# A minibinder against immunity protein 42

Our target was immunity protein 42 of a polymorphic toxin system from Pseudomonadota, possibly a single domain of it. The site lay mostly on strands and loops, where hydrophobic side chains mingled with acidic ones.

Target sequence: MIIGDDFLKIAFQIEFIISDYSSPSGMFNFVINEKLIPGESVAIDLYVAISSLKDSICNELIERTPDIGNVDLDELDFSEGAPEGIIWLDTGVAEISGRGYWFYLGFNGDEERLIFTKDAGKSYQESRYVRGTIKRLIDNLPNSDELEIIKRNDIVLLTDLKNI

Starting binder, 65 residues: SDDGRPIRVYEADLIKSDDGQIATIIQHFKYMDEYGETNEEDPIRVRTLVYKLKNGIYHRIPVNN

The predicted pose of the binder on its target:
């Protein structure tokens, strides 16, 4: 399933593929400007990734986080973790963060800055959205226990939500 | 949480429409063997996910192998 924008400016991709582990596992990607990030990986623990992202950000944290404005990315110091005014969007899994894919959120009035690296902080990129976009998408992520695999002849056909 | 998994996921292929929307997303994954390797010559170990955009929503479509 893909959760987010229909031009793939910002979304998440989630696919439940492996049901015989103790935790639902499969694909988990950020989708940023038509790119899946990390995109290429081994299976991700979906319970850990989704719960870690949901726990990384709340309305109280956003309200107490000062704006960074339009400061250039090269003026931000990530060498000791997220700098002042930056929220770390912790994916909680080595298959993402241990491979050097790190995600951060900063604010500029009515917009927000999704700041990310694909190379363990050697270089950073950003994409800008309407304030509240990332929090809303993370809130809309299904919990891993709401996912099911639909199979035909032992072939995975679909990841879907359990019937309510 | 960083234990080896039986699958490897590959970067997706994106097919754009004339207006720049992503009309189709194609993503592959392969089952790993007991050595953590994939076998590209074994088609039962290769799976494809295809999404098509219809009315502002990405619908997963069946793929025949």
């Amino acid at each position: 399933m893909i959760i987010g924008d229909d031009f793939l400016k910002i979304a998440f991709q989630i696919e439940f593929i492996i049901s015989d582990y103790s935790s639902p596992s499969g694909m988990f990607n950020f989708v940023i400007n038509e790119k899946l990030i990390p995109g290429e990986s081994v299976a991700i623990d979906l319970y850990v990734a989704i719960s870690s992202l949901k726990d990384s950000i709340c309305n109280e944290l956003i309200e107490r986080t000062p704006d960074i404005g339009n400061v250039d990315l090269d003026e931000l110091d990530f060498s000791e973790g997220a700098p002042e005014g930056i929220i770390w969007l912790d994916t909680g899994v080595a298959e993402i963060s241990g491979r050097g894919y790190w995600f951060y959120l900063g604010f500029n009035g009515d917009e927000e800055r999704l700041i990310f690296t694909k190379d363990a902080g050697k270089s950073y990129q950003e994409s800008r959205y309407v304030r509240g976009t990332i929090k809303r998408l993370i809130d809309n992520l299904p919990n891993s226990d709401e996912l099911e695999i639909i199979k035909r002849n032992d072939i995975v056909l679909l990841t879907d939500l359990k019937n309510i | 949480s960083d234990d080896g998994r039986p699958i490897r996921v590959y970067e997706a292929d994106l097919i754009k429409s004339d207006d720049g929307q992503i009309a189709t997303i194609i993503q592959h994954f392969k089952y790993m063997d007991e050595y953590g390797e994939t076998n590209e010559e074994d088609p039962i170990r290769v799976r494809t996910l295809v999404y098509k955009l219809k009315n502002g929503i990405y619908h997963r479509i069946p793929v025949n192998n």

All the structures and outcomes here were computed, and none was measured in an experiment.

The binder met the target with four strands. A script chose the replacements, and each mutant was built on and compared with the best design so far, which I'll call the parent. Target residues are always marked as such, and the rest belong to the binder.

## The sheet and its edges

With Y58V, the binder was predicted to hold the target more firmly. On strand 4, the tyrosine had rested against target D6 and L8 and hydrogen-bonded to the backbone of that aspartate. Valine instead lay against target I2 and formed a backbone-to-backbone hydrogen bond with it. The binder shifted, bringing R8 onto target V42 and A12 onto target G39, so the benefit may have come from the new seating more than from valine itself. This mutant became the parent.

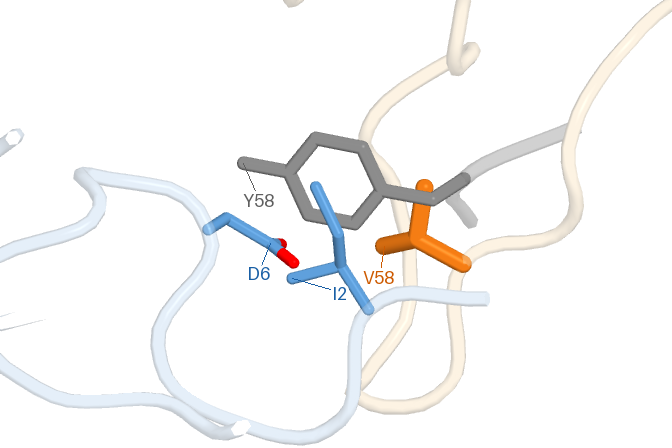
Y58V near target I2 and D6, with the old binder laid onto the new pose, the old side chain gray, the new one orange and target residues blue. Dashes in these pictures mark polar contacts in a single prediction; the text follows the consensus of the predictions, so the two can differ.

Against that parent, R60Q likely won on predicted binding. The strand 4 arginine had formed a salt bridge with target E15 and contacted target L157 and L158, whereas glutamine found no lasting partner. But the binder moved again, and Q27 and R47 took over target E15 with a hydrogen bond and a salt bridge. Perhaps the carboxylate was better served from the middle strands, even though backbone bonds to target I2 and G4 were lost. R60Q was carried forward.

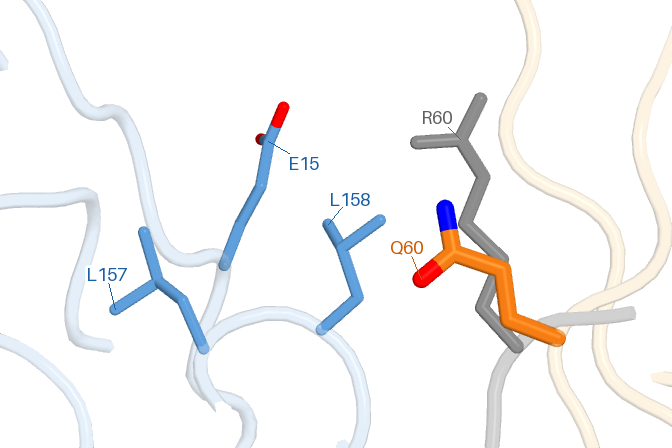
R60Q with target E15, L157 and L158.

The V9F mutant was a weaker predicted binder than its parent. On strand 1, valine had touched target M27 and paired its backbone with target S41. Phenylalanine kept both and also reached target I17 and the stretch from target E40 to A43. However, the binder shifted, and I7, R8 and A12 lost their packing on target M27, V42 and G39. The ring may have been too bulky to let its neighbours sit well, and valine stayed.

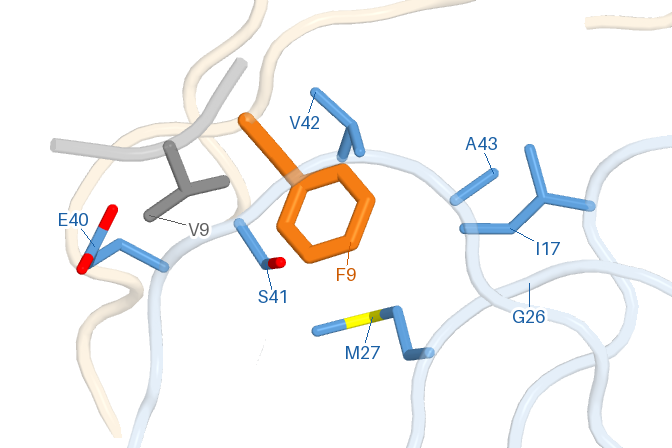
V9F with target I17, G26, M27, E40, S41, V42 and A43.

For N64D, predicted binding persisted essentially unchanged. Neither residue at this loop position made a stable contact with the target, so the added charge presumably had little to act on. The parent was kept.

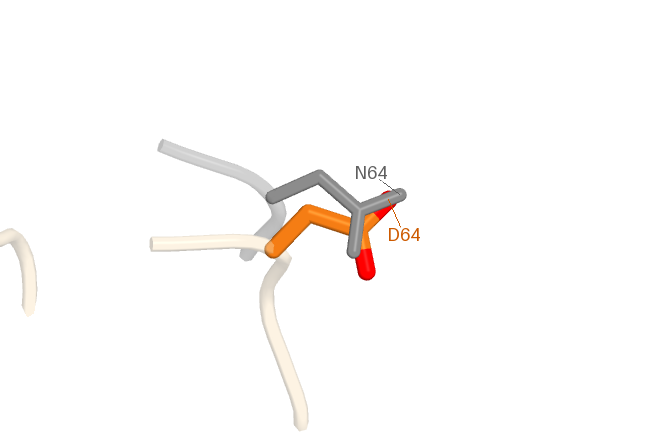
N64D, with no target residue near enough to draw.

Q27S destabilized the modelled complex. Glutamine had reached from strand 2 to hydrogen-bond with target E15. Serine can also donate a hydrogen bond, but it was probably too short to span that gap. The contact vanished, the binder shifted, and the replacement was dropped.

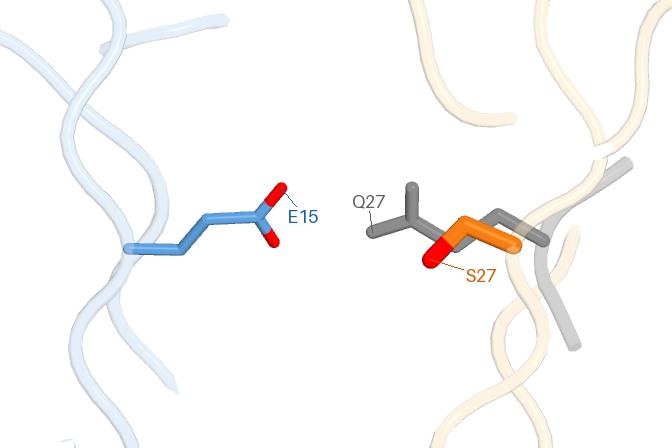
Q27S with target E15.

## Strand 1 and its neighbours

With Y10E, K16L and V58Y together, the predicted association improved greatly. Position 10 only grazed target E40, before and after. Also on strand 1, L16 gave up the lysine's salt bridge to target E34 and its hydrogen bond to the backbone of target F7, and nestled against target F7, L8 and E34.

The returning Y58 sat differently from the original, pairing its backbone with target I2 and covering target I2 and L8. In the shifted pose, H59 engaged target D160 and Q60 met target L158. This mutant alone could not apportion the credit, and all three replacements entered the new parent.

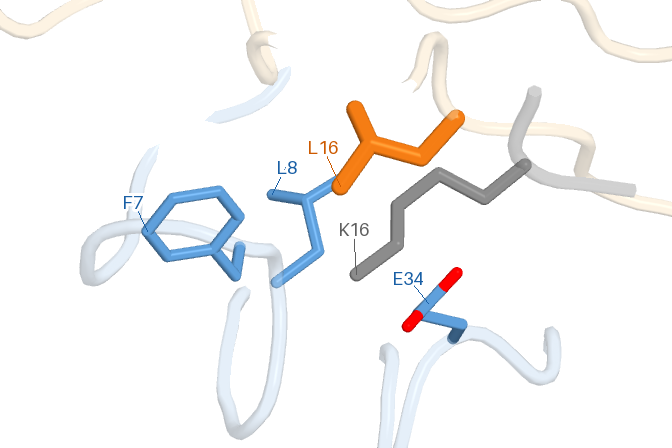
K16L with target F7, L8 and E34.

With L16K, the binder was predicted to hold the target about as firmly. Lysine recovered its salt bridge to target E34 and its bond to the backbone of target F7, while still touching target L8. This spot apparently accepted either polar bonding or hydrophobic packing, which suggested that the previous gain owed more to Y10E, V58Y or both. Leucine stayed.

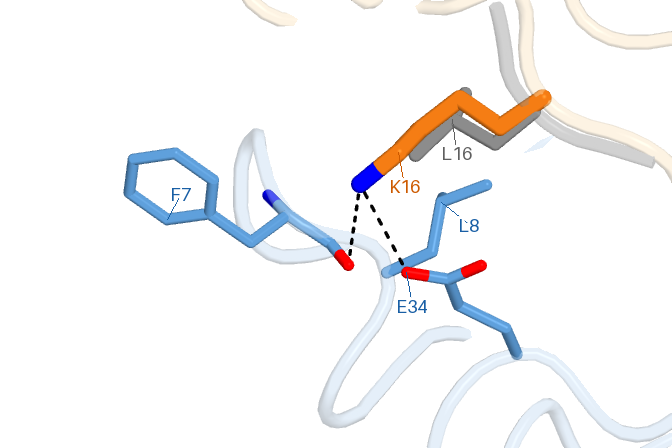
L16K with target F7, L8 and E34.

Against the parent, the combination of E10L, L14I and R47A likely lost on predicted binding. Position 10 remained at the fringe of target E40. I14 kept the leucine's contacts with target L8, E34 and L36 and added target V31. On strand 3, alanine abolished the salt bridge from R47 to target E15. That loss was the most plausible cause, although it was never tested alone. None of the three was kept.

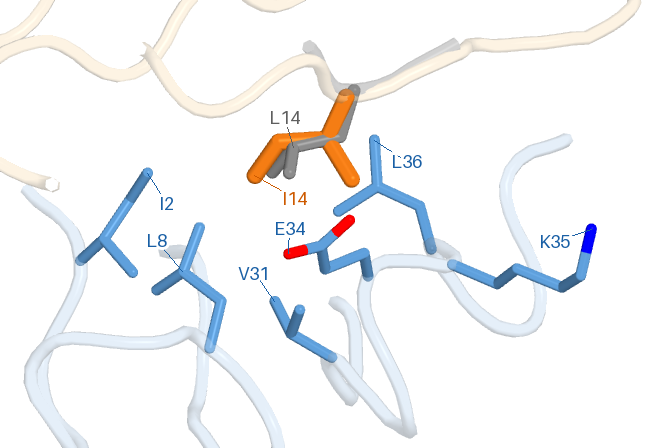
L14I with target I2, L8, V31, E34, K35 and L36.

The I22T mutant was computed to be a roughly equivalent binder. In the starting design, this strand 2 isoleucine had lain against target L8 and E34, but in the current parent it had no persistent contact. Threonine had none either, which probably explained the tolerance. The parent stood.

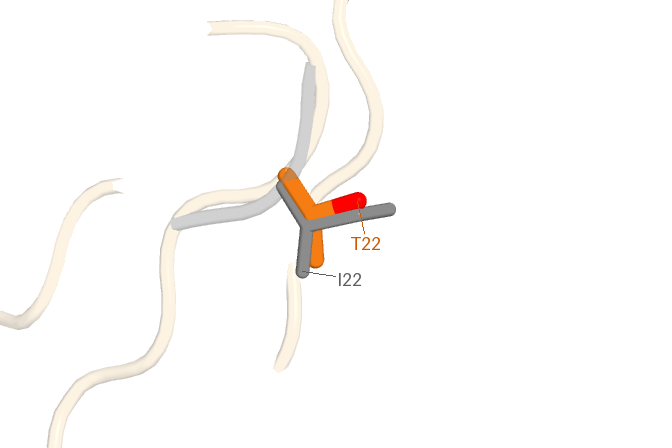
I22T, with no target residue close enough to show.

## Strand 4 and its flanking loops

For Q60M, predicted binding stayed about level. Methionine preserved the packing against target L158 but lost the glutamine's hydrogen bond to the backbone of target T159. That bond therefore seemed dispensable, at least with a hydrophobic side chain in its place. Glutamine was retained.

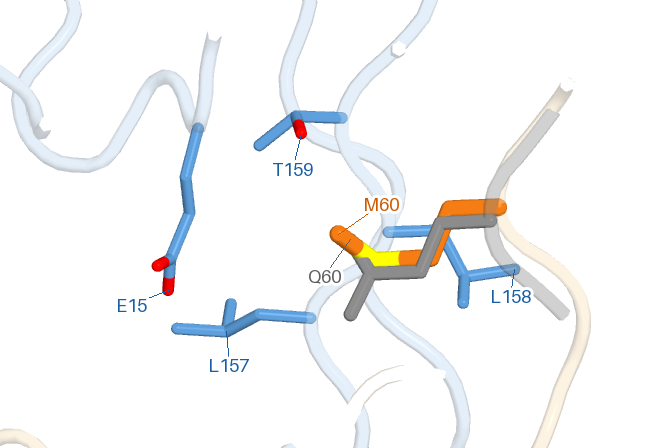
Q60M with target E15, L157, L158 and T159.

H59R left the modelled complex about as stable as before. Histidine had leaned on target D160 and hydrogen-bonded to it, and arginine made a salt bridge instead. Charged groups must shed water to pair, which may be why the exchange brought no clear benefit. It was not adopted.

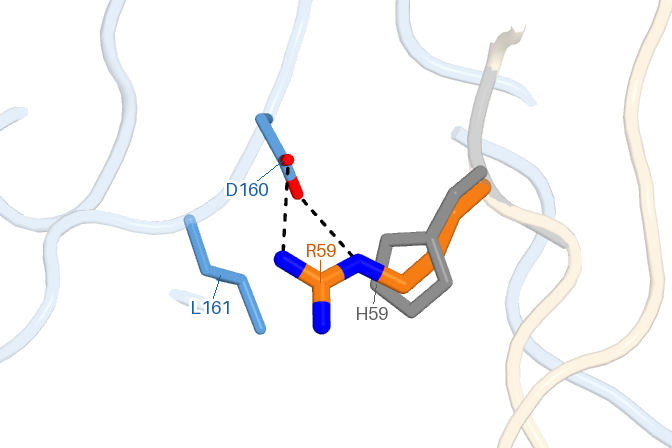
H59R with target D160 and L161.

With G56S, the predicted association seemed to hold. In the loop before strand 4, glycine and serine both merely brushed target G4. There was apparently room for a small side chain but little for it to do, and the parent remained.

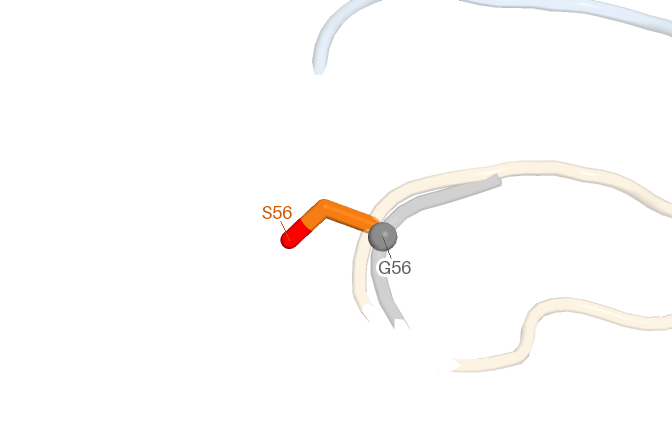
G56S, with no target residue within drawing range.

With I61V, the binder was expected to grip the target about as firmly. In the loop after strand 4, isoleucine had only skimmed target L158, and the shorter valine made no regular contact. Neighbouring P62 also came away from target R152 and V156, suggesting that those contacts contributed little. Isoleucine stayed.

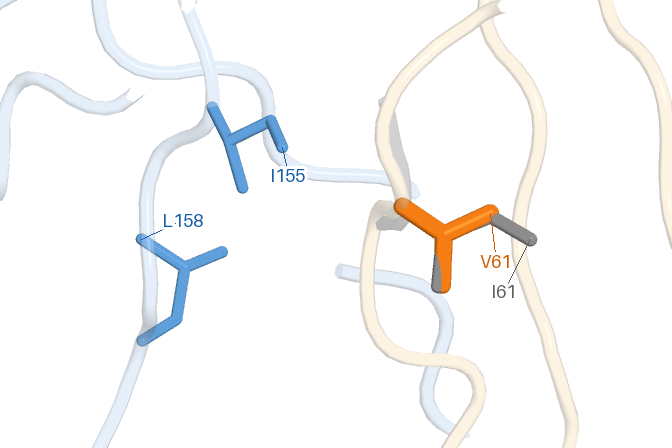
I61V with target I155 and L158.

## Across the face of the sheet

Against the parent, the mutant carrying L14W, A23W and I25L lost heavily on predicted binding. L14 had sat against target L8, E34 and L36. On strand 2, A23 had lain just within reach of target I2 and L8, and I25 had touched target Q13 and L36. The mutant could not be placed reliably, so there were no new contacts to interpret. Two tryptophans may have overfilled this part of the interface, though a cost from I25L could not be excluded. All three were discarded.

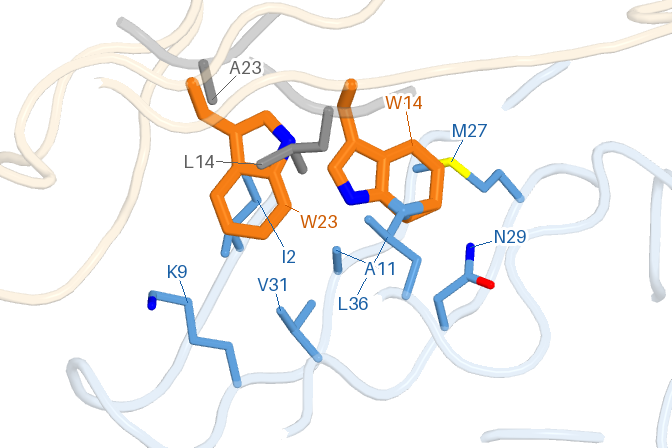
L14W and A23W with target I2, K9, A11, M27, N29, V31 and L36.

The mutant with D18L, Y51L and H59N was predicted to bind about as well as its parent. Loop position 18 lost a marginal contact with target F7. On strand 3, L51 kept the tyrosine's packing against target M1 and I2 without its hydrogen bond to target Q13. N59 largely let go of target D160, while Q60 gained a bond to the backbone of target L157. The lost bonds seemed either minor or compensated, and the parent was kept.

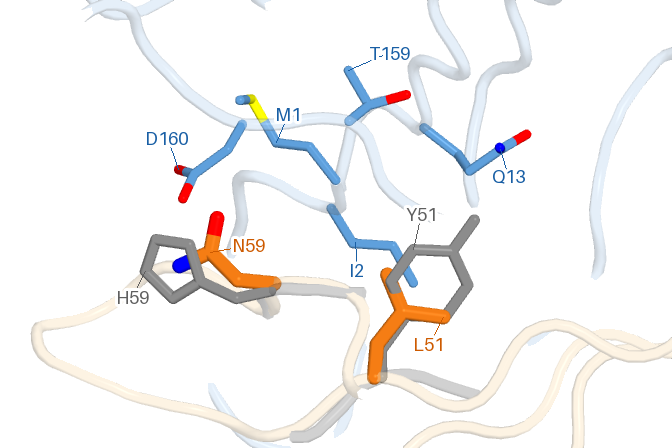
Y51L and H59N with target M1, I2, Q13, T159 and D160.

For D13S, computed binding showed no clear change. Although it sat on strand 1 beside L14, this position hardly reached target L36 with either side chain. Consecutive strand residues point in opposite directions, so it probably faced away from the site. Aspartate stayed.

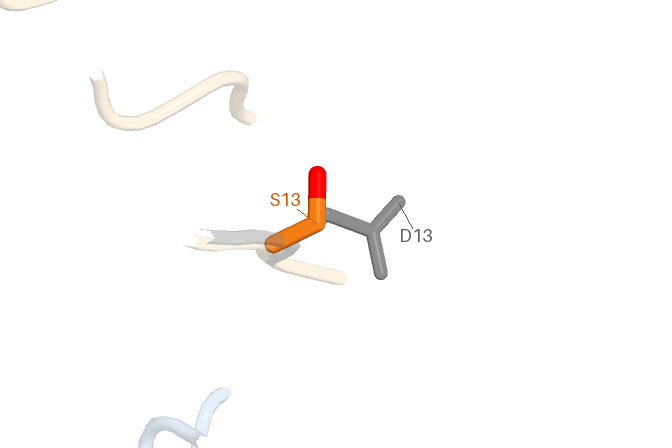
D13S, with no target residue near enough to appear.

H59L left the predicted stability of the complex much the same. Leucine lost the histidine's hold on target D160 and only glanced off target M1 and T159, while Q60 lost its contacts with target L158 and T159. Together with the arginine and asparagine results, this suggested that position 59 was permissive. The replacement was not carried forward.

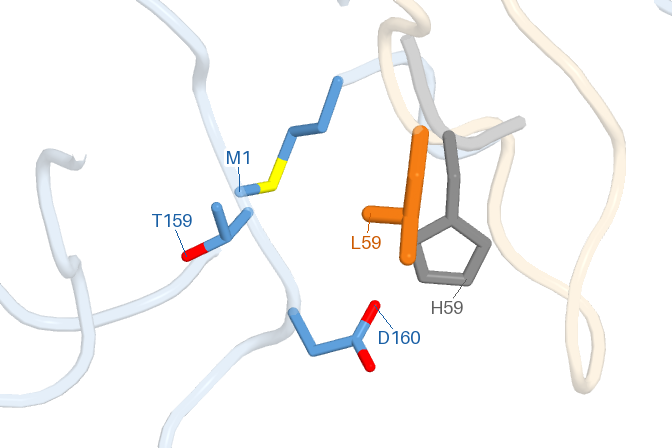
H59L with target M1, T159 and D160.

With A23I, I25S and P62Y, the predicted association seemed to deteriorate. I23 gained packing against target I2 and L8, but S25 lost target Q13 and scarcely reached target L36. Proline had rested on target R152, V156 and L158, whereas tyrosine just brushed the last of these. L14 and L16 also slipped off target E34, and Y58 off target L8. Because P62 had shed contacts harmlessly before, I would suspect the small polar residue at 25 or crowding at 23, but neither was isolated. The parent stood.

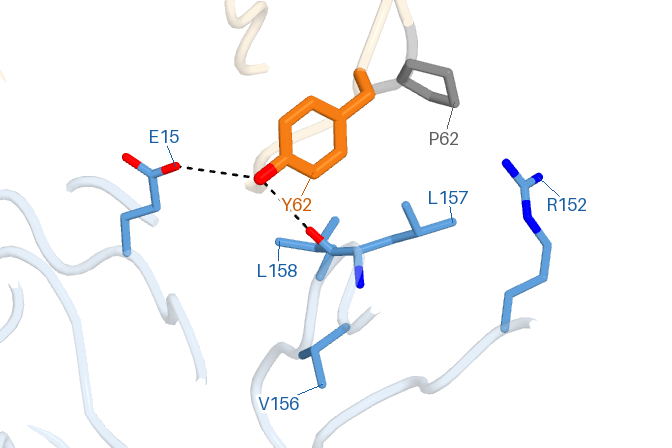
P62Y with target E15, R152, V156, L157 and L158.

With L14Q, L16Q and Y51M, the binder was predicted to hold the target far less firmly. The two leucines had covered target F7, L8, E34 and L36, and Y51 had contacted target M1, I2 and Q13. No trustworthy arrangement emerged for the mutant. Position 16 had accepted lysine, and position 51 had accepted leucine alongside other replacements, so a polar amide at 14 was the likeliest problem, though the three may have acted together. This mutant was set aside.

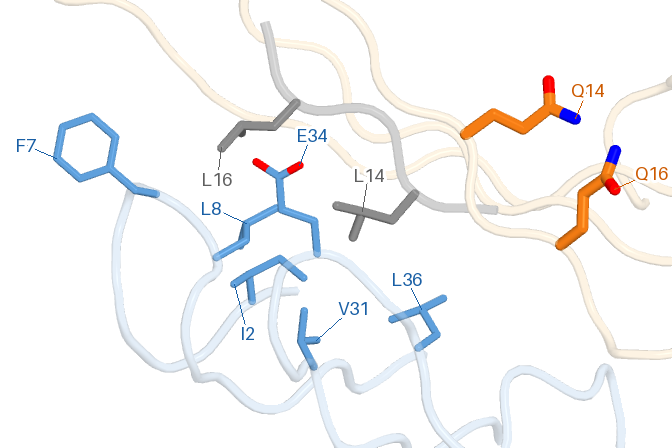
L14Q and L16Q with target I2, F7, L8, V31, E34 and L36.

## The whole interface

The best design overall came from the Y10E, K16L and V58Y mutant, and its predicted binding was far better than that of the starting design. Because position 58 had returned to tyrosine, its net replacements were Y10E, K16L and R60Q.

Final sequence: SDDGRPIRVEEADLILSDDGQIATIIQHFKYMDEYGETNEEDPIRVRTLVYKLKNGIYHQIPVNN

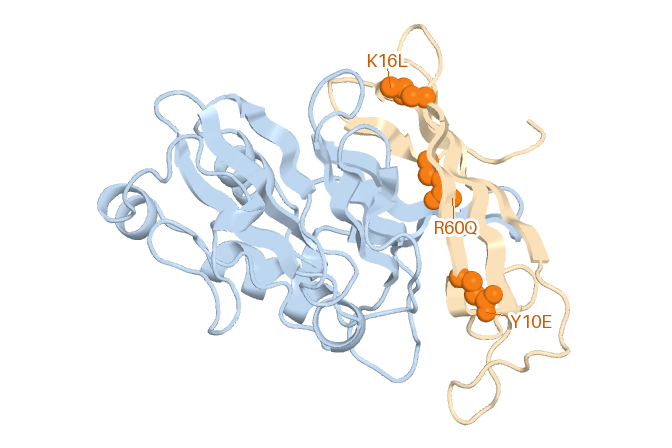
The final complex, with the target pale blue, the binder pale orange and side chains that differ from the start as orange spheres.

So what did this target want? The predictions favored medium-sized hydrophobic side chains at binder positions 14 and 25, over the patch around target L8 and L36, although that evidence came from combined replacements. They favored long polar partners for target E15, with glutamine at 27 and probably arginine at 47, and they preferred glutamine to arginine at 60, where methionine also served. At the edges, the favored design paired backbones with the target, through a compact V9 at target S41 and through Y58 at target I2.

The predictions allowed leucine or lysine at 16, apparently tyrosine or leucine at 51, and varied chemistry at 59, and they were indifferent to the replacements tried at 13, 22, 56, 61 and 64. They argued against a large ring at 9 or a short side chain at 27 and, less directly, against removing R47, crowding 14 and 23 with tryptophans, or making 14 and 25 polar.